# Mutations at a nanobody interface with an Arthrobacter DUF4926 protein

The target is a DUF4926 domain-containing protein from Arthrobacter, or possibly one domain of it: MSPVTHRITVGDLVRVARPTVIEGTDYTDRRGTVMRERFDVRGFTLFVTFPEAGLASDWFHPDELER

The starting binder is a nanobody (VHH): QVQLVESGGALVQPGGSLRLSCAASGFVSSIDATRWYRQAPGKEREWVAAIFFDIDFITYEDSVKGRFTISRDDARNTVYLQMNSLKPEDTAVYYCAAFDELAALRRRLGLPPSHWGQGTQVTVSS

Computed backbone of the complex, before any changes:
Amino acid sequence: MSPVTHRITVGDLVRVARPTVIEGTDYTDRRGTVMRERFDVRGFTLFVTFPEAGLASDWFHPDELER
Amino acid sequence: QVQLVESGGALVQPGGSLRLSCAASGFVSSIDATRWYRQAPGKEREWVAAIFFDIDFITYEDSVKGRFTISRDDARNTVYLQMNSLKPEDTAVYYCAAFDELAALRRRLGLPPSHWGQGTQVTVSS
Repeated sequence: MSPVTHRITVGDLVRVARPTVIEGTDYTDRRGTVMRERFDVRGFTLFVTFPEAGLASDWFHPDELER
Repeated sequence: QVQLVESGGALVQPGGSLRLSCAASGFVSSIDATRWYRQAPGKEREWVAAIFFDIDFITYEDSVKGRFTISRDDARNTVYLQMNSLKPEDTAVYYCAAFDELAALRRRLGLPPSHWGQGTQVTVSS
């Protein structure tokens, strides 16, 4: 029986697993916590906060993140 | 399309205060977040403060926390940055940037995720 793949959701610890630069800030490989999620017909995005100083919280596409 | 105009930059003495404004026009209903950035001479642009509208989340860079306050006036489609206890290190051009709810998708697709104003100069000097 195949395992059920669960999507990333609020509370998950994630790593920015793709090369990701947002307005000059490099989030690549940085780790944060999912604080919110948003779903609409255009997609699913996750609001991530980071403990590291200088890393602004932001919305990420799930393809940019890894649990 | 969205247009942003920053205002309120001035020359001020250390310890002084200024309020910056970021007025938005055009398709403003799509804006999901407004962020303040600054760029000092010879330095890279840095994030300062952000407000995320639909989740009522406000966050600040550590060096300005307690001194700067971001707020909004929905009726005027304007976001403010109240800057108190200003220091010479706060000298920079301040920019606001607007992000809509598709910003993360645009970034994933290699498209510009944000709209920028022209900037306003803040100078903190004796």

The site centers on target strands carrying the aromatic residues F47, W59 and F60. Around them, the target offers acidic groups at E23, D58, D63 and E64, and basic groups at R36, R38 and R42. Numbering is sequential along each chain and follows no antibody scheme.

All structures and effects on binding described here are computed predictions, not laboratory measurements. Each candidate is compared with the baseline, the best design up to that point.

## A to L at position 104

This CDR3 mutation is expected to enhance affinity greatly. Alanine rests against target F60, whereas leucine reaches target W59 as well, probably burying more of the aromatic surface. Nearby, binder R108 gains a salt bridge to target E64. The candidate becomes the baseline.

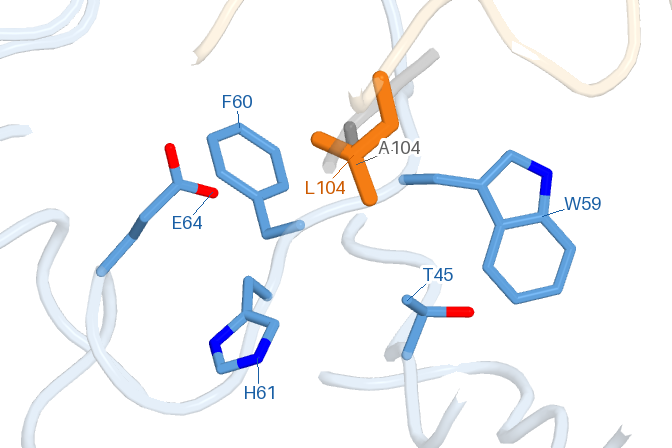
A to L at position 104, with the old side chain gray, the new one orange, and target residues including W59 and F60 blue. Each close-up shows one of several predicted models, with close polar atoms joined by dashes; a bond that most other predictions lack is treated as absent in the text.

## R to H at position 108 and P to R at position 113

Predicted binding is essentially unchanged by these CDR3 mutations. Histidine keeps the contact with target H61 but gives up the salt bridges to target D63 and E64. The new arginine pairs with target E23 and D58, where proline simply lay against E23. A gain at one acidic patch may offset a loss at the other. The baseline stays.

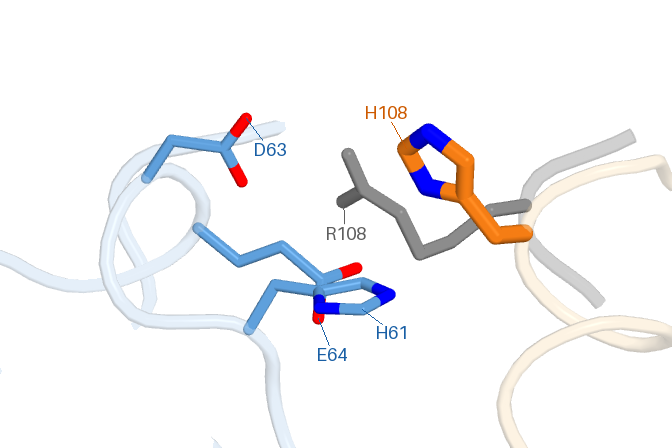
R to H at position 108, beside target H61, D63 and E64.

## I to V at position 55 and P to Y at position 113

This pair leaves expected affinity about the same. In CDR2, the shorter valine retains target R36 and W59 but no longer reaches F47. In CDR3, tyrosine preserves the packing against target E23 and adds a hydrogen bond to its backbone. The effects may be small or may cancel, and neither mutation is kept.

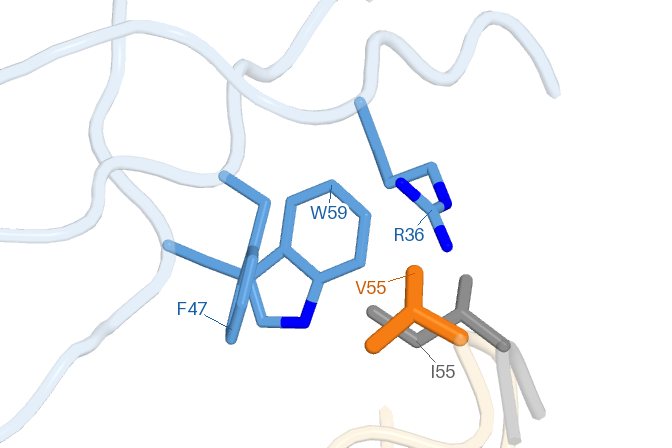
I to V at position 55, with target R36, F47 and W59.

## D to I at position 32

Predicted binding is much weaker with this CDR1 mutation. The baseline aspartate only grazes target R38, and the candidate cannot be placed reliably on the target. A carboxylate may suit these basic surroundings better than a branched hydrocarbon, although so light a contact does not explain the size of the loss. Binder D32 stays.

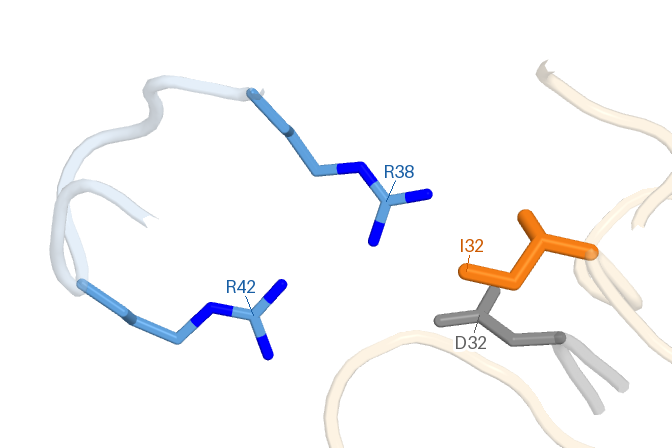
D to I at position 32, near target R38 and R42.

## D to S at position 54 and R to M at position 107

Together, these mutations are expected to reduce affinity sharply. In the baseline, CDR2 residue D54 pairs with target R38. CDR3 residue R107 lies against target I22, hydrogen-bonds to the target W59 backbone and forms a salt bridge with target E64. The candidate has no dependable binding geometry and is set aside. Each mutation removes a complementary charge, so either could be responsible.

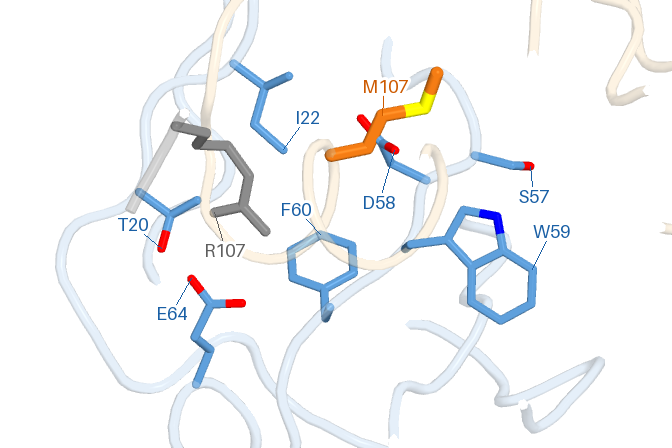
R to M at position 107, overlaid on the earlier design's pose near target I22, W59 and E64.

## E to D at position 101 and P to E at position 113

Weaker binding is predicted for this CDR3 pair. The shorter aspartate still touches target R42 but loses the salt bridge to it. Glutamate at 113 brings negative charge close to target E23 and D58, where proline was neutral. Repulsion and lost attraction plausibly outweigh the salt bridges gained elsewhere, and the baseline is retained.

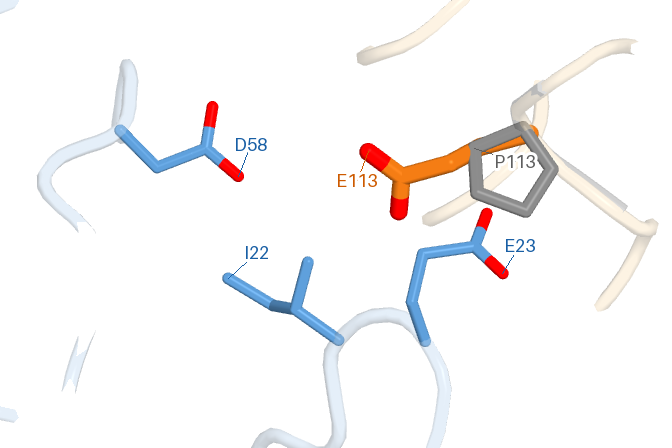
P to E at position 113, with target I22, E23 and D58.

## F to W at position 52 and F to K at position 99

Predicted binding is stronger with these mutations. In CDR2, the larger tryptophan ring extends the contact from target F47 to D58 and W59. In CDR3, lysine replaces a ring resting on target E23 with a positive charge that bridges E23 and D58. Target E23 also gains a salt bridge from binder R35 and a hydrogen bond from binder Y37. Broader packing and better charge matching may each contribute, and both mutations enter the baseline.

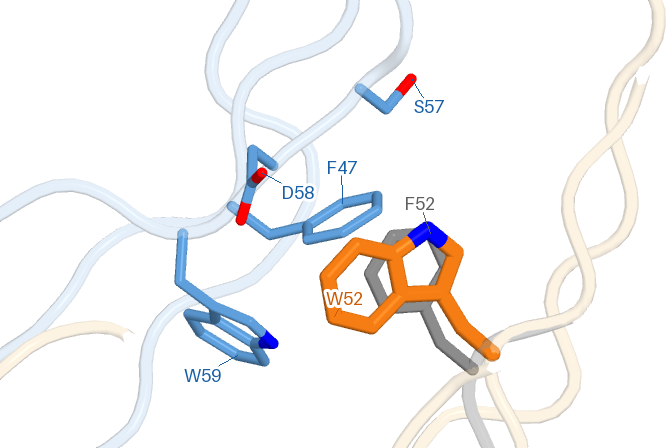
F to W at position 52, beside target F47, S57, D58 and W59.

## R to L at position 107 and R to H at position 108

Expected affinity falls steeply. In the baseline, these CDR3 arginines converge on target E64, with R108 also pairing with target D63 and R107 bonding to the target W59 backbone. The candidate yields no trustworthy bound arrangement and is dropped. Leucine and a mostly neutral histidine probably cannot satisfy this acidic patch.

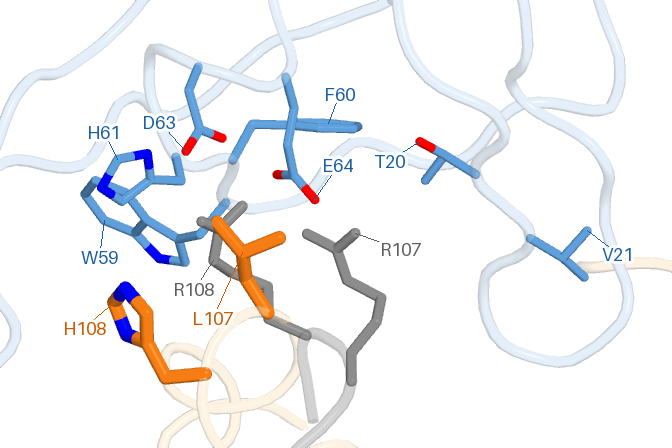
R to L at position 107 and R to H at position 108, overlaid on the earlier design's pose near target W59, H61, D63 and E64.

## K to L at position 99

This mutation is expected to reduce affinity greatly. Lysine's salt bridges to target E23 and D58 disappear, and leucine finds no lasting partner. Binder R35 and Y37 also lose their polar links to target E23. Because only one residue changes, the result isolates the value of binder K99, which appears to organize a polar network around these acids. Lysine stays.

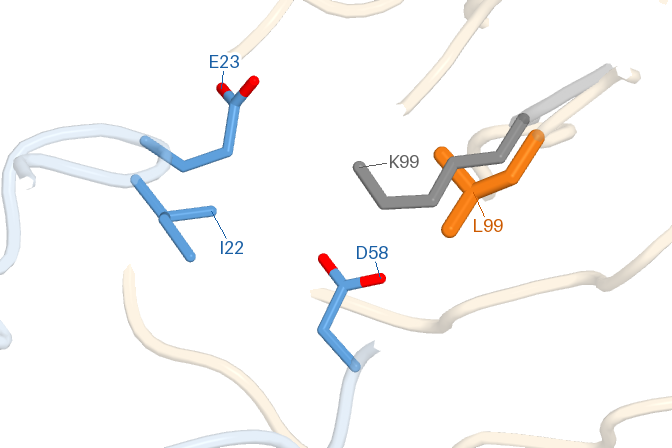
K to L at position 99, with target I22, E23 and D58.

## L to Y at position 102 and P to S at position 113

These CDR3 mutations are expected to enhance affinity. Neither position holds a persistent contact with the target before or after the change, so the contacts do not explain the gain. An effect on loop shape is possible. Both mutations are carried into the baseline.

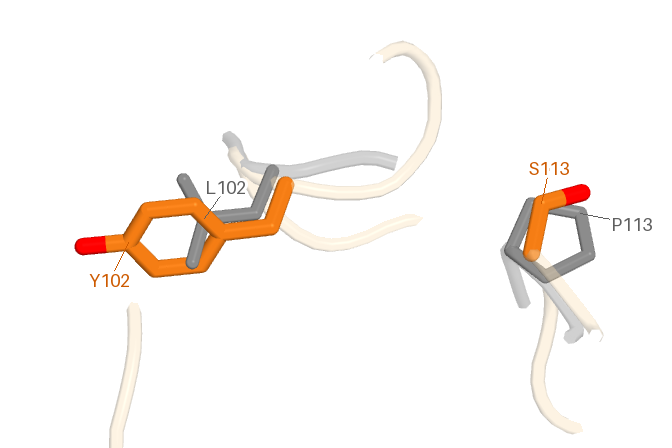
L to Y at position 102 and P to S at position 113, with no target residue close enough to be drawn.

## E to D at position 101 and R to T at position 107

Predicted binding is far weaker. Aspartate forms a salt bridge with target R42, which glutamate only brushed. Threonine, however, merely touches target E64, without arginine's salt bridge, its hydrogen bond to the target W59 backbone or its packing on target T20 and I22. Losing that long, charged side chain is the likelier cause, though it is not isolated here. Neither mutation is kept.

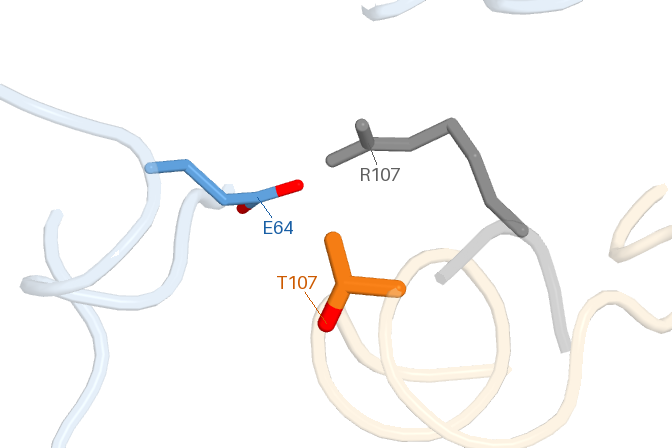
R to T at position 107 near target E64, with the old binder overlaid on the new pose.

## W to F at position 52 and K to P at position 99

This combination is expected to reduce affinity. Phenylalanine keeps tryptophan's packing partners and adds target S57. Proline makes no stable contact, so lysine's salt bridges to target E23 and D58 vanish, and binder R35 also lets go of E23. These changes point toward position 99, but do not explain why the penalty is milder than with leucine alone. The baseline stands.

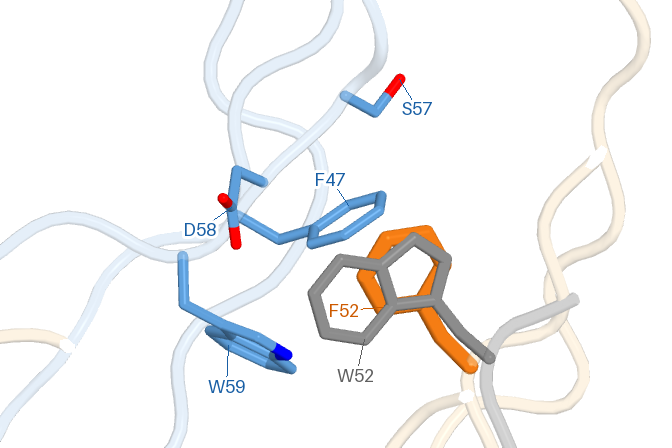
W to F at position 52, beside target F47, S57, D58 and W59.

## F to N at position 57 and R to Y at position 108

The prediction for this pair is weaker binding. In CDR2, asparagine still meets target F47, but without an aromatic ring. Tyrosine lies against target H61, D63 and E64 and hydrogen-bonds to D63, in place of arginine's salt bridges. Both positions stay in contact, which suggests that the chemistry of a contact matters as well as its presence. The candidate is not adopted.

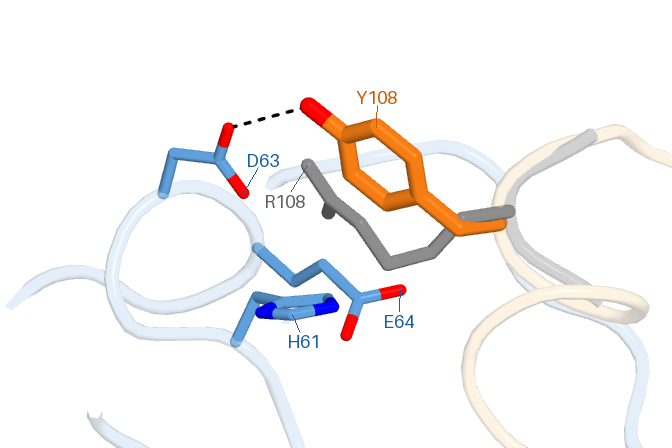
R to Y at position 108, with target H61, D63 and E64.

## K to F at position 99 and R to L at position 108

A large drop in affinity is expected. Phenylalanine rests on target E23, and leucine on target H61 and E64, but the salt bridges from both positions are gone. A new hydrogen bond from binder W116 to target E23 apparently cannot make up for placing nonpolar groups against both acidic patches. The baseline keeps its charged residues.

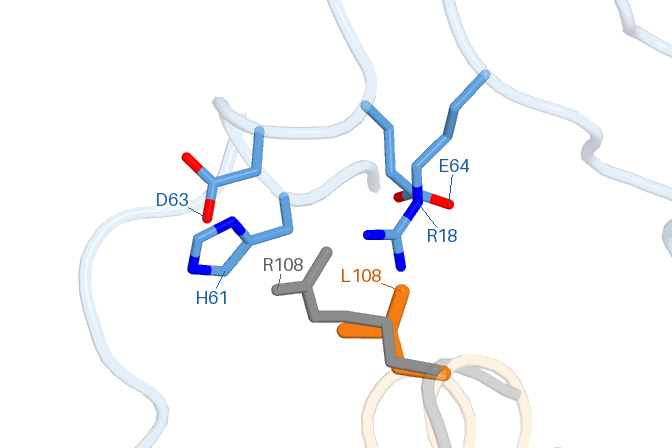
R to L at position 108, near target R18, H61, D63 and E64.

## F to D at position 57 and K to R at position 99

Predicted binding is weaker for this candidate. Aspartate makes only glancing contact with target R36 and F47, where phenylalanine packed against F47. Arginine preserves the positive charge at 99 and pairs with target D58, but not E23. Lost aromatic packing, a less suitable charge geometry or both may be responsible. Neither mutation goes forward.

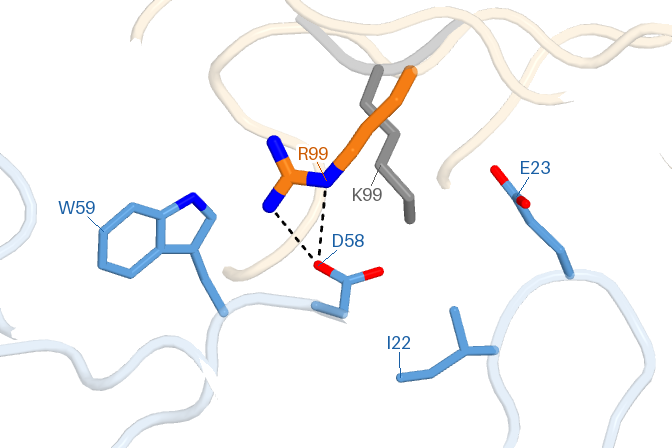
K to R at position 99, with target I22, E23, D58 and W59.

## S to A at position 114

Expected affinity hardly moves with this CDR3 mutation. Alanine loses serine's hydrogen bond to target E23 but still packs there, while binder D32 gains a salt bridge to target R38. The hydroxyl seems dispensable, perhaps because target E23 has other polar partners. The baseline keeps serine.

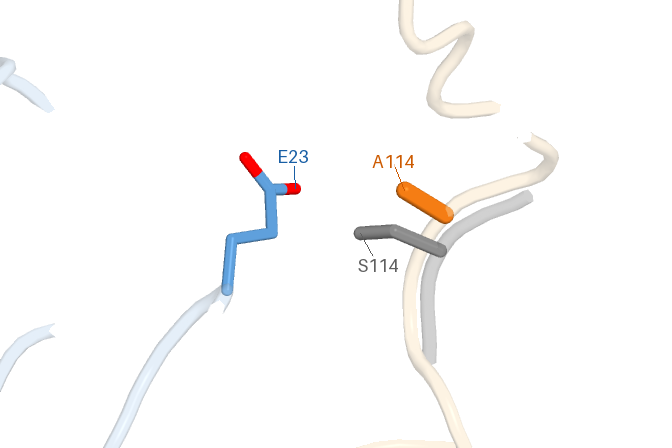
S to A at position 114, beside target E23.

## W to D at position 52 and K to L at position 99

Much weaker binding is predicted. Aspartate touches target F47 and hydrogen-bonds to target S57, but lacks tryptophan's reach to D58 and W59. Leucine now packs against those target residues, without lysine's salt bridges, and binder Y37 loses its hold on target E23. Since leucine at 99 is already very costly alone, the aspartate's share is uncertain. The candidate is set aside.

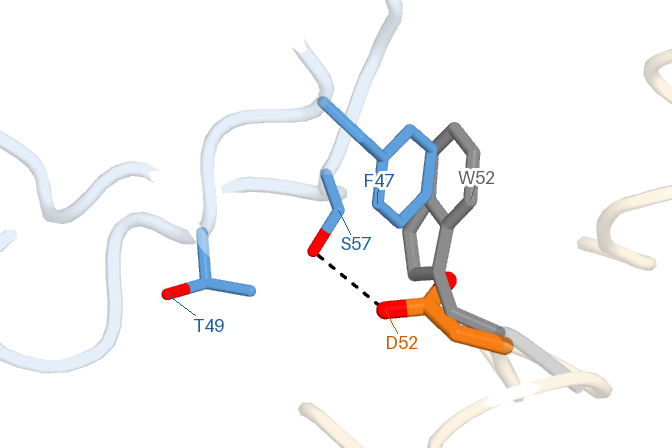
W to D at position 52 near target F47, T49 and S57, with the old binder overlaid on the new pose.

## W to V at position 52 and R to H at position 107

These mutations are expected to reduce affinity severely. No reliable complex emerges, so only the old contacts can guide an explanation. Valine is probably too small to span target F47, D58 and W59, while histidine likely lacks the length and charge to link the target W59 backbone with E64. The baseline is unchanged.

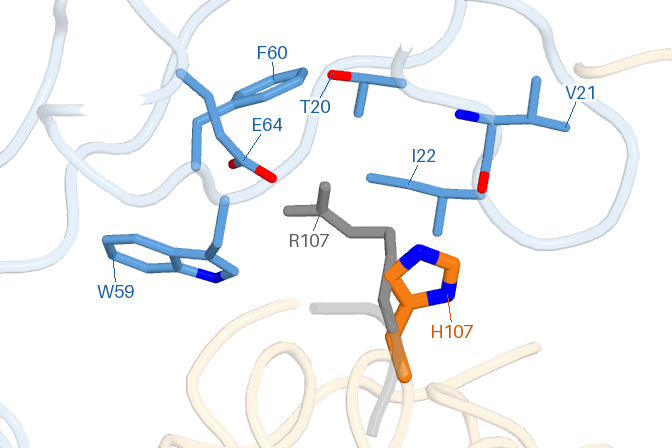
R to H at position 107, with target residues including T20, I22, W59 and E64.

## E to R at position 101

Predicted binding stays about level despite the charge reversal. Glutamate has only marginal contact with target R42, and the new arginine engages that residue through a backbone hydrogen bond. Side-chain charge at 101 therefore seems to matter little in this baseline, which is retained.

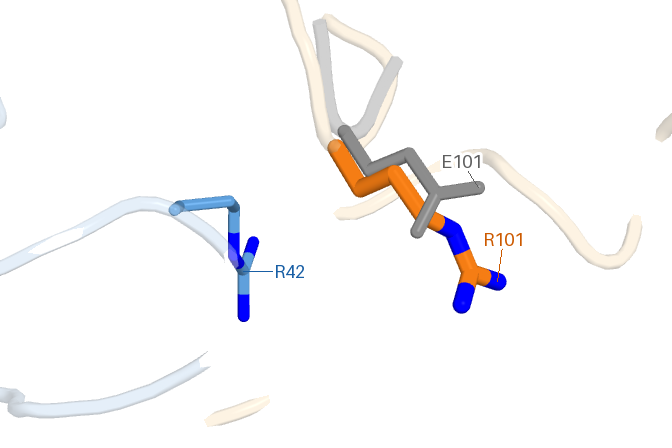
E to R at position 101, beside target R42.

## The resulting design and what the target favors

The best design overall is the candidate that introduces L to Y at position 102 and P to S at position 113. It also carries A to L at position 104, F to W at position 52 and F to K at position 99, and its predicted binding is much stronger than that of the start, with a confidently modelled interface.

Its sequence is: QVQLVESGGALVQPGGSLRLSCAASGFVSSIDATRWYRQAPGKEREWVAAIWFDIDFITYEDSVKGRFTISRDDARNTVYLQMNSLKPEDTAVYYCAAKDEYALLRRRLGLPSSHWGQGTQVTVSS

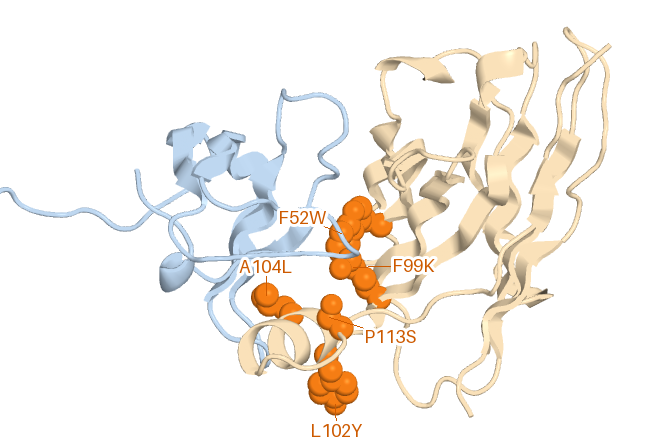
The whole final complex, with the target pale blue, the binder pale orange and the side chains that differ from the start as orange spheres.

The predictions favor well-placed positive charges against the target's acidic patches. Lysine at binder position 99 bridges target E23 and D58, supported by binder R35 and Y37. Arginines at binder positions 107 and 108 serve the patch at target D63 and E64. Every candidate lacking R107 has far weaker predicted binding, although each carries a second mutation. Replacing R108 is tolerated only in the candidate that also adds an arginine at 113.

Against target F47, W59 and F60, the predictions favor substantial nonpolar side chains: leucine over alanine at binder position 104 and, on the evidence of paired mutations, aromatic rings at 52 and 57. Binder D32 and D54 complement target R42 and R38. Binder Y102 and S113 are favored together without a clear structural reason, while positions 55, 101 and 114 allow some variation.

The changes to avoid, by these predictions, are nonpolar replacements for the binder's charges at 32, 99 and 107, and probably the loss of aromatic packing in CDR2 or an added acid beside target E23 and D58.